An aspartate, set beside an arginine in a helical stretch rich in alanine, leucine and isoleucine, was the most distinctive residue of the site considered here. The target was an OsmC family protein from Pseudomonadota, and the binder was a 113-residue nanobody.

Target sequence: MQYRTGLSPYELVSAGLAACTVMTMRLYANRKGFPLERASTTVQHEKVPDMMPPDRFTRTIVLDGPLSDDQRARILAIADRCPVDLSLIRGSDVQTELLSASQAADPARLA

Starting nanobody: QVQLVESGGGLVQPGRSLRLSCAASGYLGSFNYVAWYRQAPGKQRELVASIVTGVGTNYADSVKGRFTISRDNGKNTVYLQMNSLKPEDTAVYYCNVGAGLYWGQGTQVTVSS

This is the structural model for those sequences.
């Protein structure tokens, strides 16, 4: 029997950044009427020794279509507006609550 | 959450040079787009120069050959070298990072004899 280990947590974060980046570029190109036929983004993650913060996410972007150099530059610039990119750059407020099994099942807590 | 502070503006005679600096409070290397814009009295703000990582630089036709944009991610600073200044370059110059996300307060450049 062959078991699949699935994606690592950082691979899932990287997929989210890639998806957000493509959506941001697609929406922009559509709004401006730029002839973007296909966009793809691949994101790689690595831990960089002695770097703070230690996580490097590298986006590799391919834009297909009869785009001018100016249109390509504008589409690439808008990748900075991706909300997931911004969350990674600035950090996030992550709050944690511990519940007991009885607290988690209590309908009053779901109101 | 990036604050941008421009400096280096002033009053100069035509034909002289100025170097503008834009210091960022956050890590500038995370942004693909940096630019300088300017706004003269009574006019709309216009792009002067930009850098897009992986693509290169772009300049308004009115400044090509005279102005040079650069960035130093290690110092979190964007520069605009302005040579052969003309009275028509008189404006408030604004630093922009992230394709409209962050703007500085501006620095006045006045070119007058």
């Amino acid at each position: 029997m062959q078991y699949r280990t699935g994606l690592s947590p950082y691979e899932l974060v990287s997929a989210g950044l890639a998806a957000c980046t493509v959506m941001t570029m697609r929406l922009y190109a559509n709004r401006k009427g730029f002839p973007l036929e296909r966009a793809s983004t691949t994101v790689q993650h690595e831990k960089v020794p002695d770097m703070m913060p230690p996580d490097r996410f590298t986006r590799t972007i391919v834009l297909d279509g009869p785009l001018s150099d100016d249109q390509r530059a504008r589409i690439l610039a808008i990748a900075d507006r991706c909300p997931v990119d911004l969350s990674l750059i600035r950090g996030s407020d992550v709050q944690t609550e511990l519940l007991s099994a009885s607290q988690a099942a209590d309908p009053a807590r779901l109101a | 959450q990036v604050q941008l502070v421009e400096s280096g503006g002033g009053l100069v005679q035509p034909g002289r040079s100025l170097r503008l600096s834009c210091a960022a409070s956050g890590y500038l290397g995370s942004f693909n787009y940096v630019a300088w814009y300017r706004q003269a009295p009574g006019k709309q703000r216009e792009l002067v120069a930009s850098i897009v990582t992986g693509v290169g630089t772009n300049y308004a036709d009115s400044v090509k050959g005279r102005f040079t944009i650069s960035r130093d991610n290690g110092k979190n600073t964007v520069y605009l070298q302005m040579n052969s200044l003309k009275p028509e370059d008189t404006a408030v110059y604004y630093c922009n990072v992230g394709a409209g996300l962050y703007w500085g307060q501006g620095t006045q450049v006045t070119v007058s004899s």

All structures were computed rather than measured, as was every verdict on whether binding rose, fell or held steady. Residues are numbered sequentially along each chain, not by an antibody scheme. Each mutant was made from the best design so far, called the working design, and compared with it.

According to the prediction, V55A made the binder better at holding the target. The starting nanobody, with Val55 in CDR2, had no reliable placement, whereas the mutant docked with Ala55 against the target's Ala73. A lone methyl group may have allowed a closer approach to the helix than branched valine, although there was no trustworthy earlier structure to compare. The mutant became the working design.

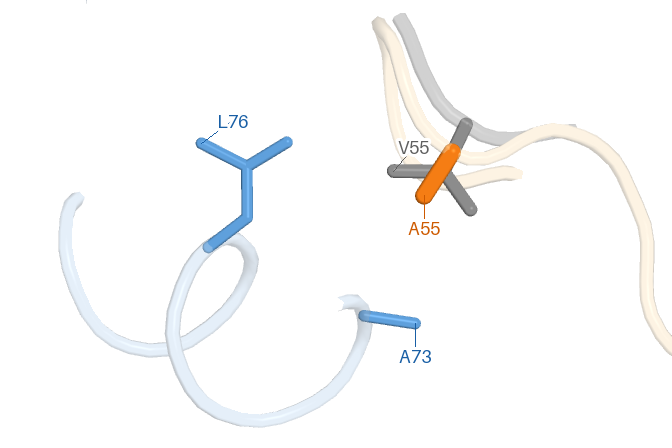
V55A near the target's Ala73 and Leu76, with the old side chain in gray, the new one in orange and target residues in blue. Only one of the repeated predictions is pictured each time, with dashes for its possible hydrogen bonds; the description keeps to bonds found in a majority of the models.

With Y102Q, predicted binding went down. Tyr102 in CDR3 had only grazed the target's Leu86 and Arg90, yet with glutamine there the complex could not be modelled with confidence. An aromatic ring can cover a leucine or lie along an arginine, and it may also have supported the binder's own loop. Tyrosine was retained.

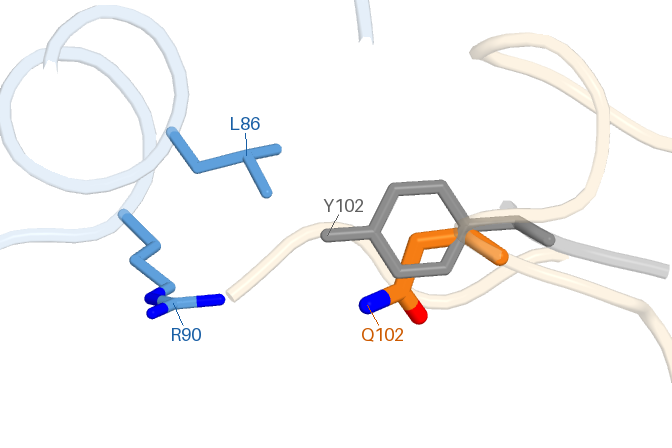
Y102Q beside the target's Leu86 and Arg90.

The mutant A99V matched the working design in computed affinity. Ala99 in CDR3 rested on the target's Ala77 and made a backbone hydrogen bond to Arg81. Valine preserved both and also reached Ile78, but the added nonpolar contact brought no evident benefit, so alanine stayed.

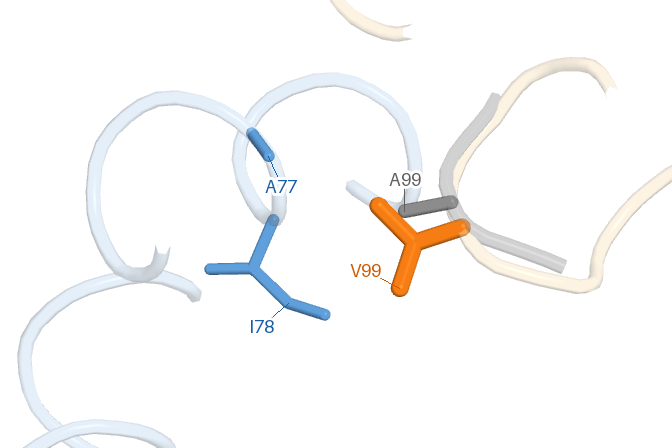
A99V beside the target's Ala77 and Ile78.

There was reason to expect that S30N would strengthen binding. Residue 30 in CDR1 lay against the target's Ile89 as either serine or asparagine, so the contacts did not explain the gain. The somewhat larger amide may have fitted better or steadied the loop. Asn30 joined Ala55 in the working design.

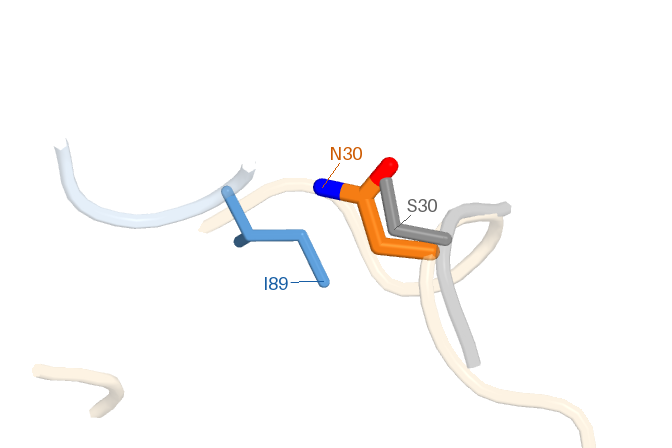
S30N beside the target's Ile89.

By prediction, G98D left the binder far worse at holding the target. Gly98 in CDR3 had lightly touched the target's Asp80 and Arg81, and the aspartate mutant had no dependable docking position. Glycine fits where a side chain cannot and permits unusual backbone angles, either of which could have mattered here. The change was discarded.

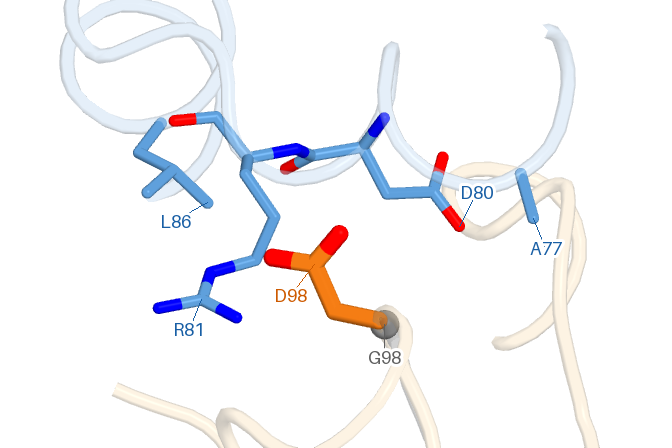
G98D laid onto the earlier design's pose, with the target's Ala77, Asp80, Arg81 and Leu86.

For V52I, modelled binding fell. Val52 in CDR2 sat on the target's Leu76 and Ala77, while isoleucine held Leu76, gained Ala73 and lost Ala77. Both side chains are nonpolar and branched, which suggested that one extra carbon was enough to shift the fit along the helix unfavorably. Valine remained.

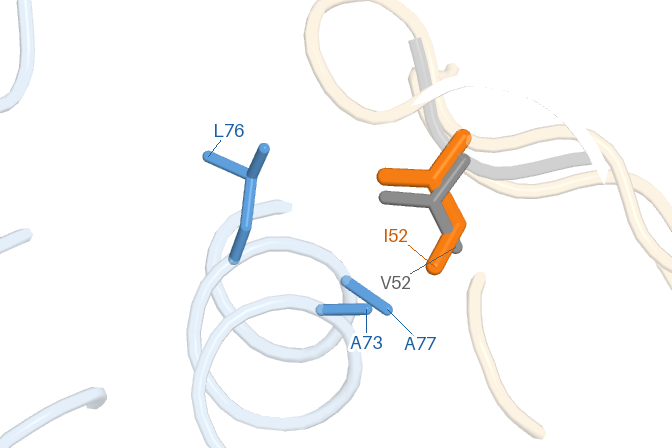
V52I beside the target's Ala73, Leu76 and Ala77.

A99V, tried again now that Asn30 was present, was level with the working design in predicted affinity. As before, valine added the target's Ile78 to alanine's contact with Ala77 and kept the backbone hydrogen bond to Arg81. That bond needs no particular side chain, which may explain why the two small residues performed alike. Ala99 was kept.

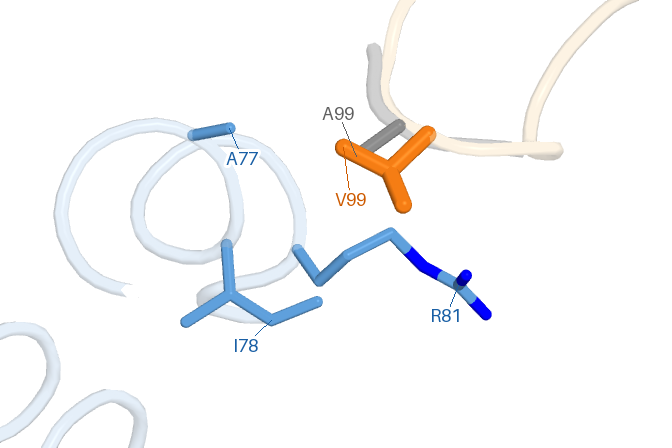
A99V beside the target's Ala77, Ile78 and Arg81.

N32R was expected to make binding much weaker. Asn32 in CDR1 had hydrogen-bonded to the target's Asp80 through both its backbone and its side chain, and with arginine no credible complex emerged. A salt bridge to Asp80 might have seemed available, but a long, charged side chain probably could not be housed so close to the helix. The change was dropped.

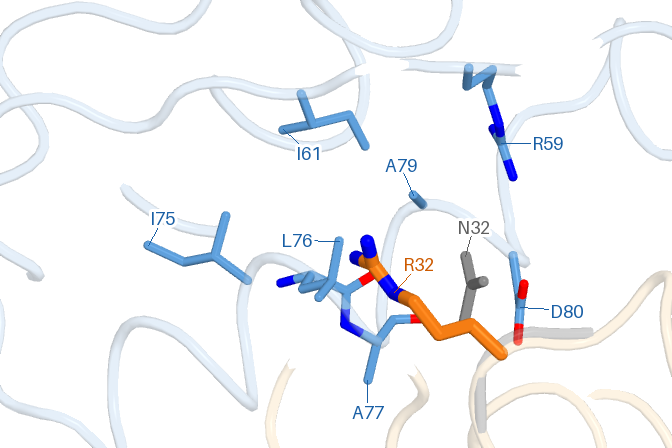
N32R laid onto the earlier design's pose, with target residues including Arg59, Leu76, Ala79 and Asp80.

According to the prediction, N32L/G98Q/L101S made the binder much poorer at holding the target. Previously, Asn32 had bonded to the target's Asp80, Gly98 had skimmed Asp80 and Arg81, and Leu101 in CDR3 had leaned on Arg81 and Leu86. The mutant could not be placed reliably. It removed a polar side chain, filled the glycine position and shrank a hydrophobic contact all at once, so no single change could be blamed. None was carried forward.

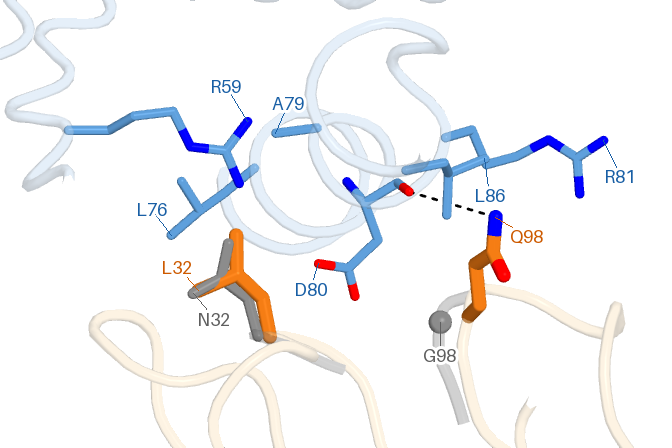
N32L and G98Q with the target's Arg59, Leu76, Ala79, Asp80, Arg81 and Leu86.

With N30F, computed binding declined. Phenylalanine met the target's Ile89 just as asparagine had. Pairing a ring with an isoleucine is chemically reasonable, and the contacts offered no explanation for the loss, but the ring may have been too bulky for this part of CDR1. Asn30 stayed.

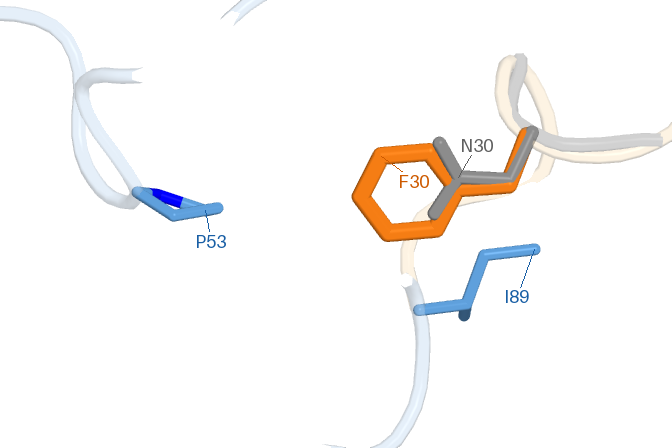
N30F beside the target's Pro53 and Ile89.

The mutant G98K fell far below the working design in predicted affinity. Glycine's light contact with the target's Asp80 and Arg81 gave way to an uncertain placement of the whole binder. Since negative and positive side chains had now both fared badly, lack of room or a need for glycine's flexibility was a likelier cause than the sign of the charge. Gly98 was retained.

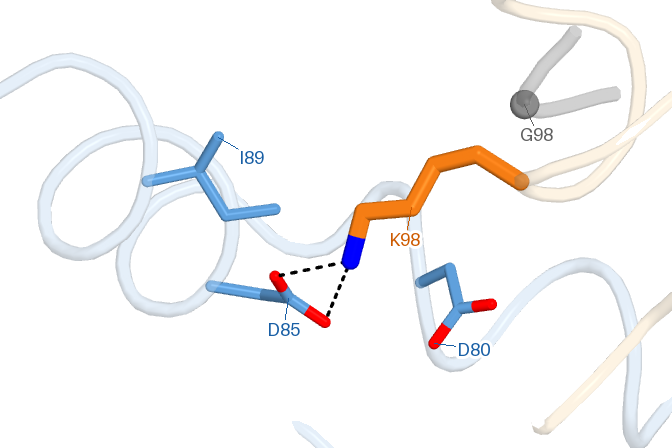
G98K with the target's Asp80, Asp85 and Ile89.

There was reason to expect far weaker binding from V52A/T53I/A99W. In the working design, Val52 covered the target's Leu76 and Ala77, Thr53 in CDR2 brushed Leu76, and Ala99 met Ala77 and bonded to Arg81. The mutant had no convincing docked structure. Alanine could have left a gap at 52, and isoleucine or tryptophan could have crowded the helix, but these effects were not separated. All three changes were set aside.

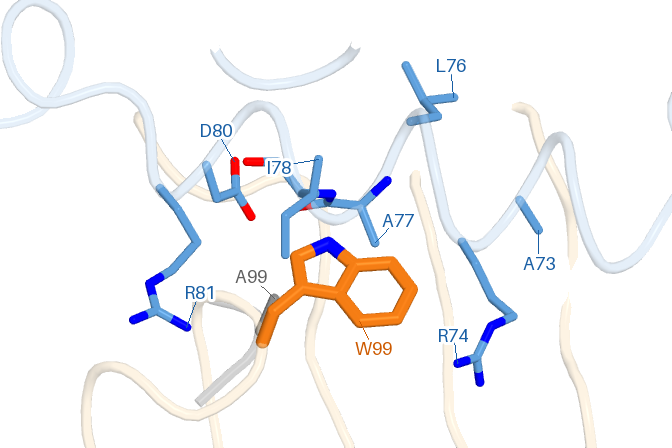
A99W laid onto the earlier design's pose, with target residues including Ala77, Ile78, Asp80 and Arg81.

The prediction for Y33I was a poorer hold on the target. Like Tyr33 in CDR1, isoleucine lay on the target's Ala77 and made a backbone hydrogen bond to Asp80. The unchanged contacts left the loss unexplained, although branching next to the backbone may have suited the loop less well. The working design kept tyrosine.

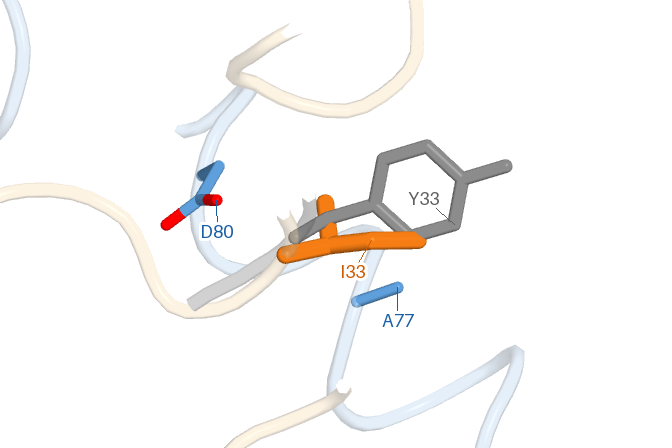
Y33I beside the target's Ala77 and Asp80.

For N30W, modelled binding dropped sharply. Asparagine had rested against the target's Ile89, but with tryptophan the binder's position became uncertain. Serine, asparagine, phenylalanine and tryptophan together suggested a size optimum, with a modest polar side chain preferred and larger rings increasingly costly. Asn30 again remained.

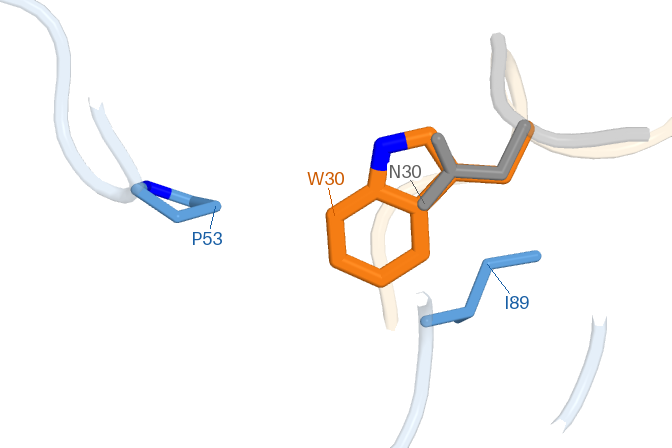
N30W with the target's Pro53 and Ile89.

The mutant N32V exceeded the working design in computed affinity. Valine gave up asparagine's side-chain hydrogen bond to the target's Asp80, kept the backbone bond, and settled against Leu76 and Asp80. Elsewhere, the binder's Val52 gained contact with Ala73, and its Phe31 lost contact with Ile89. Covering Leu76 with a nonpolar group was apparently worth more than the lost bond, a reading that also fitted the poor showing of arginine. Val32 entered the working design.

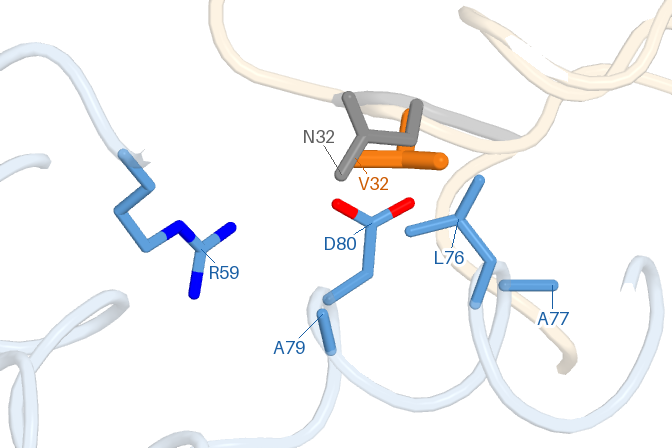
N32V with the target's Arg59, Leu76, Ala77, Ala79 and Asp80.

F31Y/V32L/Y33N, three adjacent changes in CDR1, was expected to make binding stronger. Tyr31 kept phenylalanine's contact with the target's Asp80 and regained Ile89. Leu32, like valine, lay against Leu76 and Asp80, while Asn33, like tyrosine, lay on Ala77, and both kept their backbone hydrogen bonds to Asp80. In CDR3, Tyr102 gained a hydrogen bond to the target's Arg90.

The credit could not be divided, and the mutant became the working design with all three changes. Leucine's presence here did suggest that the earlier loss with N32L/G98Q/L101S had owed more to the CDR3 changes.

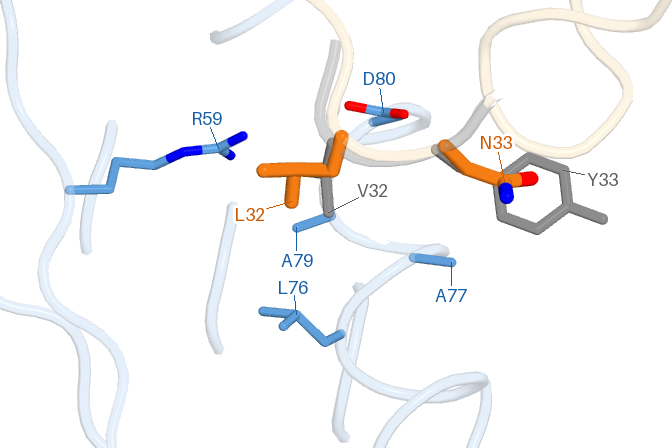
V32L and Y33N with the target's Arg59, Leu76, Ala77, Ala79 and Asp80.

According to the prediction, T53S/A55R/L101Y greatly loosened the binder's hold. Thr53 had just reached the target's Leu76, Ala55 had sat on Ala73, and Leu101 had lain against Arg81 and Leu86. No trustworthy complex was obtained for the mutant. Arginine at 55, where even valine had done worse than alanine, was a plausible cause, but a ring at 101 or the smaller residue at 53 could also have contributed. None of the changes was kept.

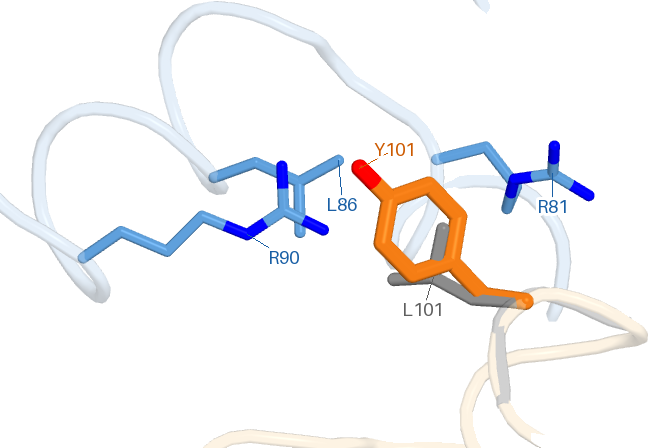
L101Y laid onto the earlier design's pose, with the target's Arg81, Leu86 and Arg90.

With V52L, predicted binding went down steeply. Leucine kept valine's contacts with the target's Leu76 and Ala77 and added Ala73, but the binder's Ala55 lost its own contact with Ala73. The longer side chain may have propped CDR2 away from the helix. As with isoleucine, enlarging this residue was unfavorable, and Val52 stayed.

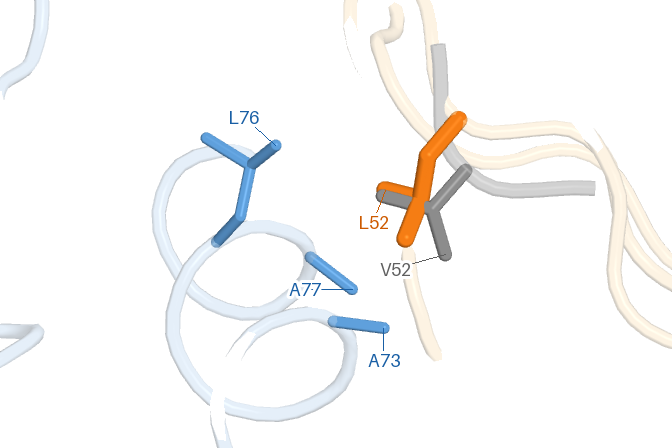
V52L beside the target's Ala73, Leu76 and Ala77.

The mutant N58D/G98S/A99G was far inferior to the working design in computed affinity. Asn58 in CDR2 had grazed the target's Asp70, Gly98 had skimmed Asp80 and Arg81, and Ala99 had rested on Ala77 and Arg81 while bonding to the latter through its backbone. The mutant could not be docked with confidence. Repulsion between aspartates, a side chain at 98 and loss of the methyl group at 99 were all possible causes, and the changes were rejected together.

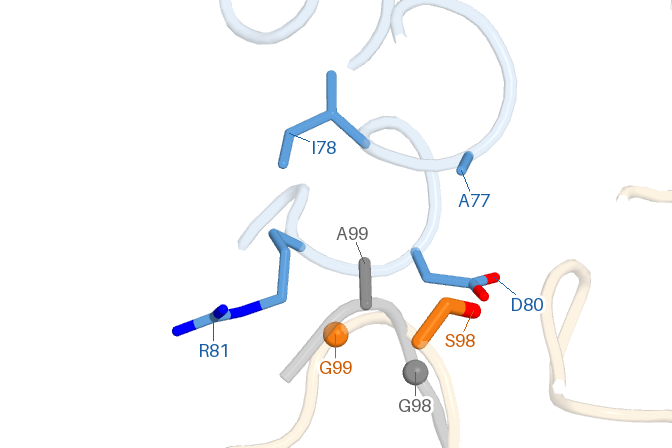
A99G and G98S laid onto the earlier design's pose, with the target's Ala77, Ile78, Asp80 and Arg81.

The best design overall carried S30N/F31Y/N32L/Y33N/V55A. It was predicted to bind far better than the starting nanobody, and its interface was modelled with confidence.

Final nanobody: QVQLVESGGGLVQPGRSLRLSCAASGYLGNYLNVAWYRQAPGKQRELVASIVTGAGTNYADSVKGRFTISRDNGKNTVYLQMNSLKPEDTAVYYCNVGAGLYWGQGTQVTVSS

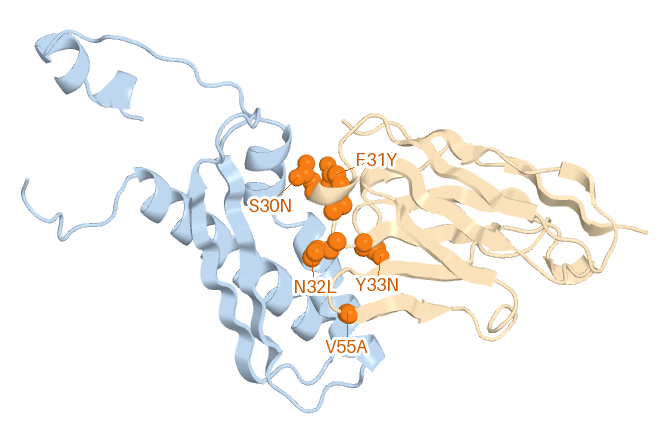
The whole final complex, with the target in pale blue, the binder in pale orange and the side chains that differ from the start as orange spheres.

The predictions favored a binder whose backbone came close to the target's helical surface, with residues 32 and 33 hydrogen-bonded to Asp80 and residue 99 to Arg81. Around these bonds they favored compact nonpolar side chains: valine or leucine at 32 against Leu76, valine at 52 over Leu76 and Ala77, alanine at 55 on Ala73, and alanine or valine at 99 on Ala77. Farther along the site, asparagine at 30 met Ile89, and tyrosine at 102 bonded to Arg90. Tyr31 on Asp80 and Ile89, Asn33 on Ala77, and Leu101 on Arg81 and Leu86 completed the interface, although none of these three residues was tested alone.

The predictions disfavored large rings at 30, isoleucine at 33, glutamine at 102, side chains larger than valine at 52, and every mutant that replaced Gly98. Positive charge introduced near the target's Asp80, at binder position 32 or 98, also fared badly. On this surface, the models rewarded close fit over added bulk or charge.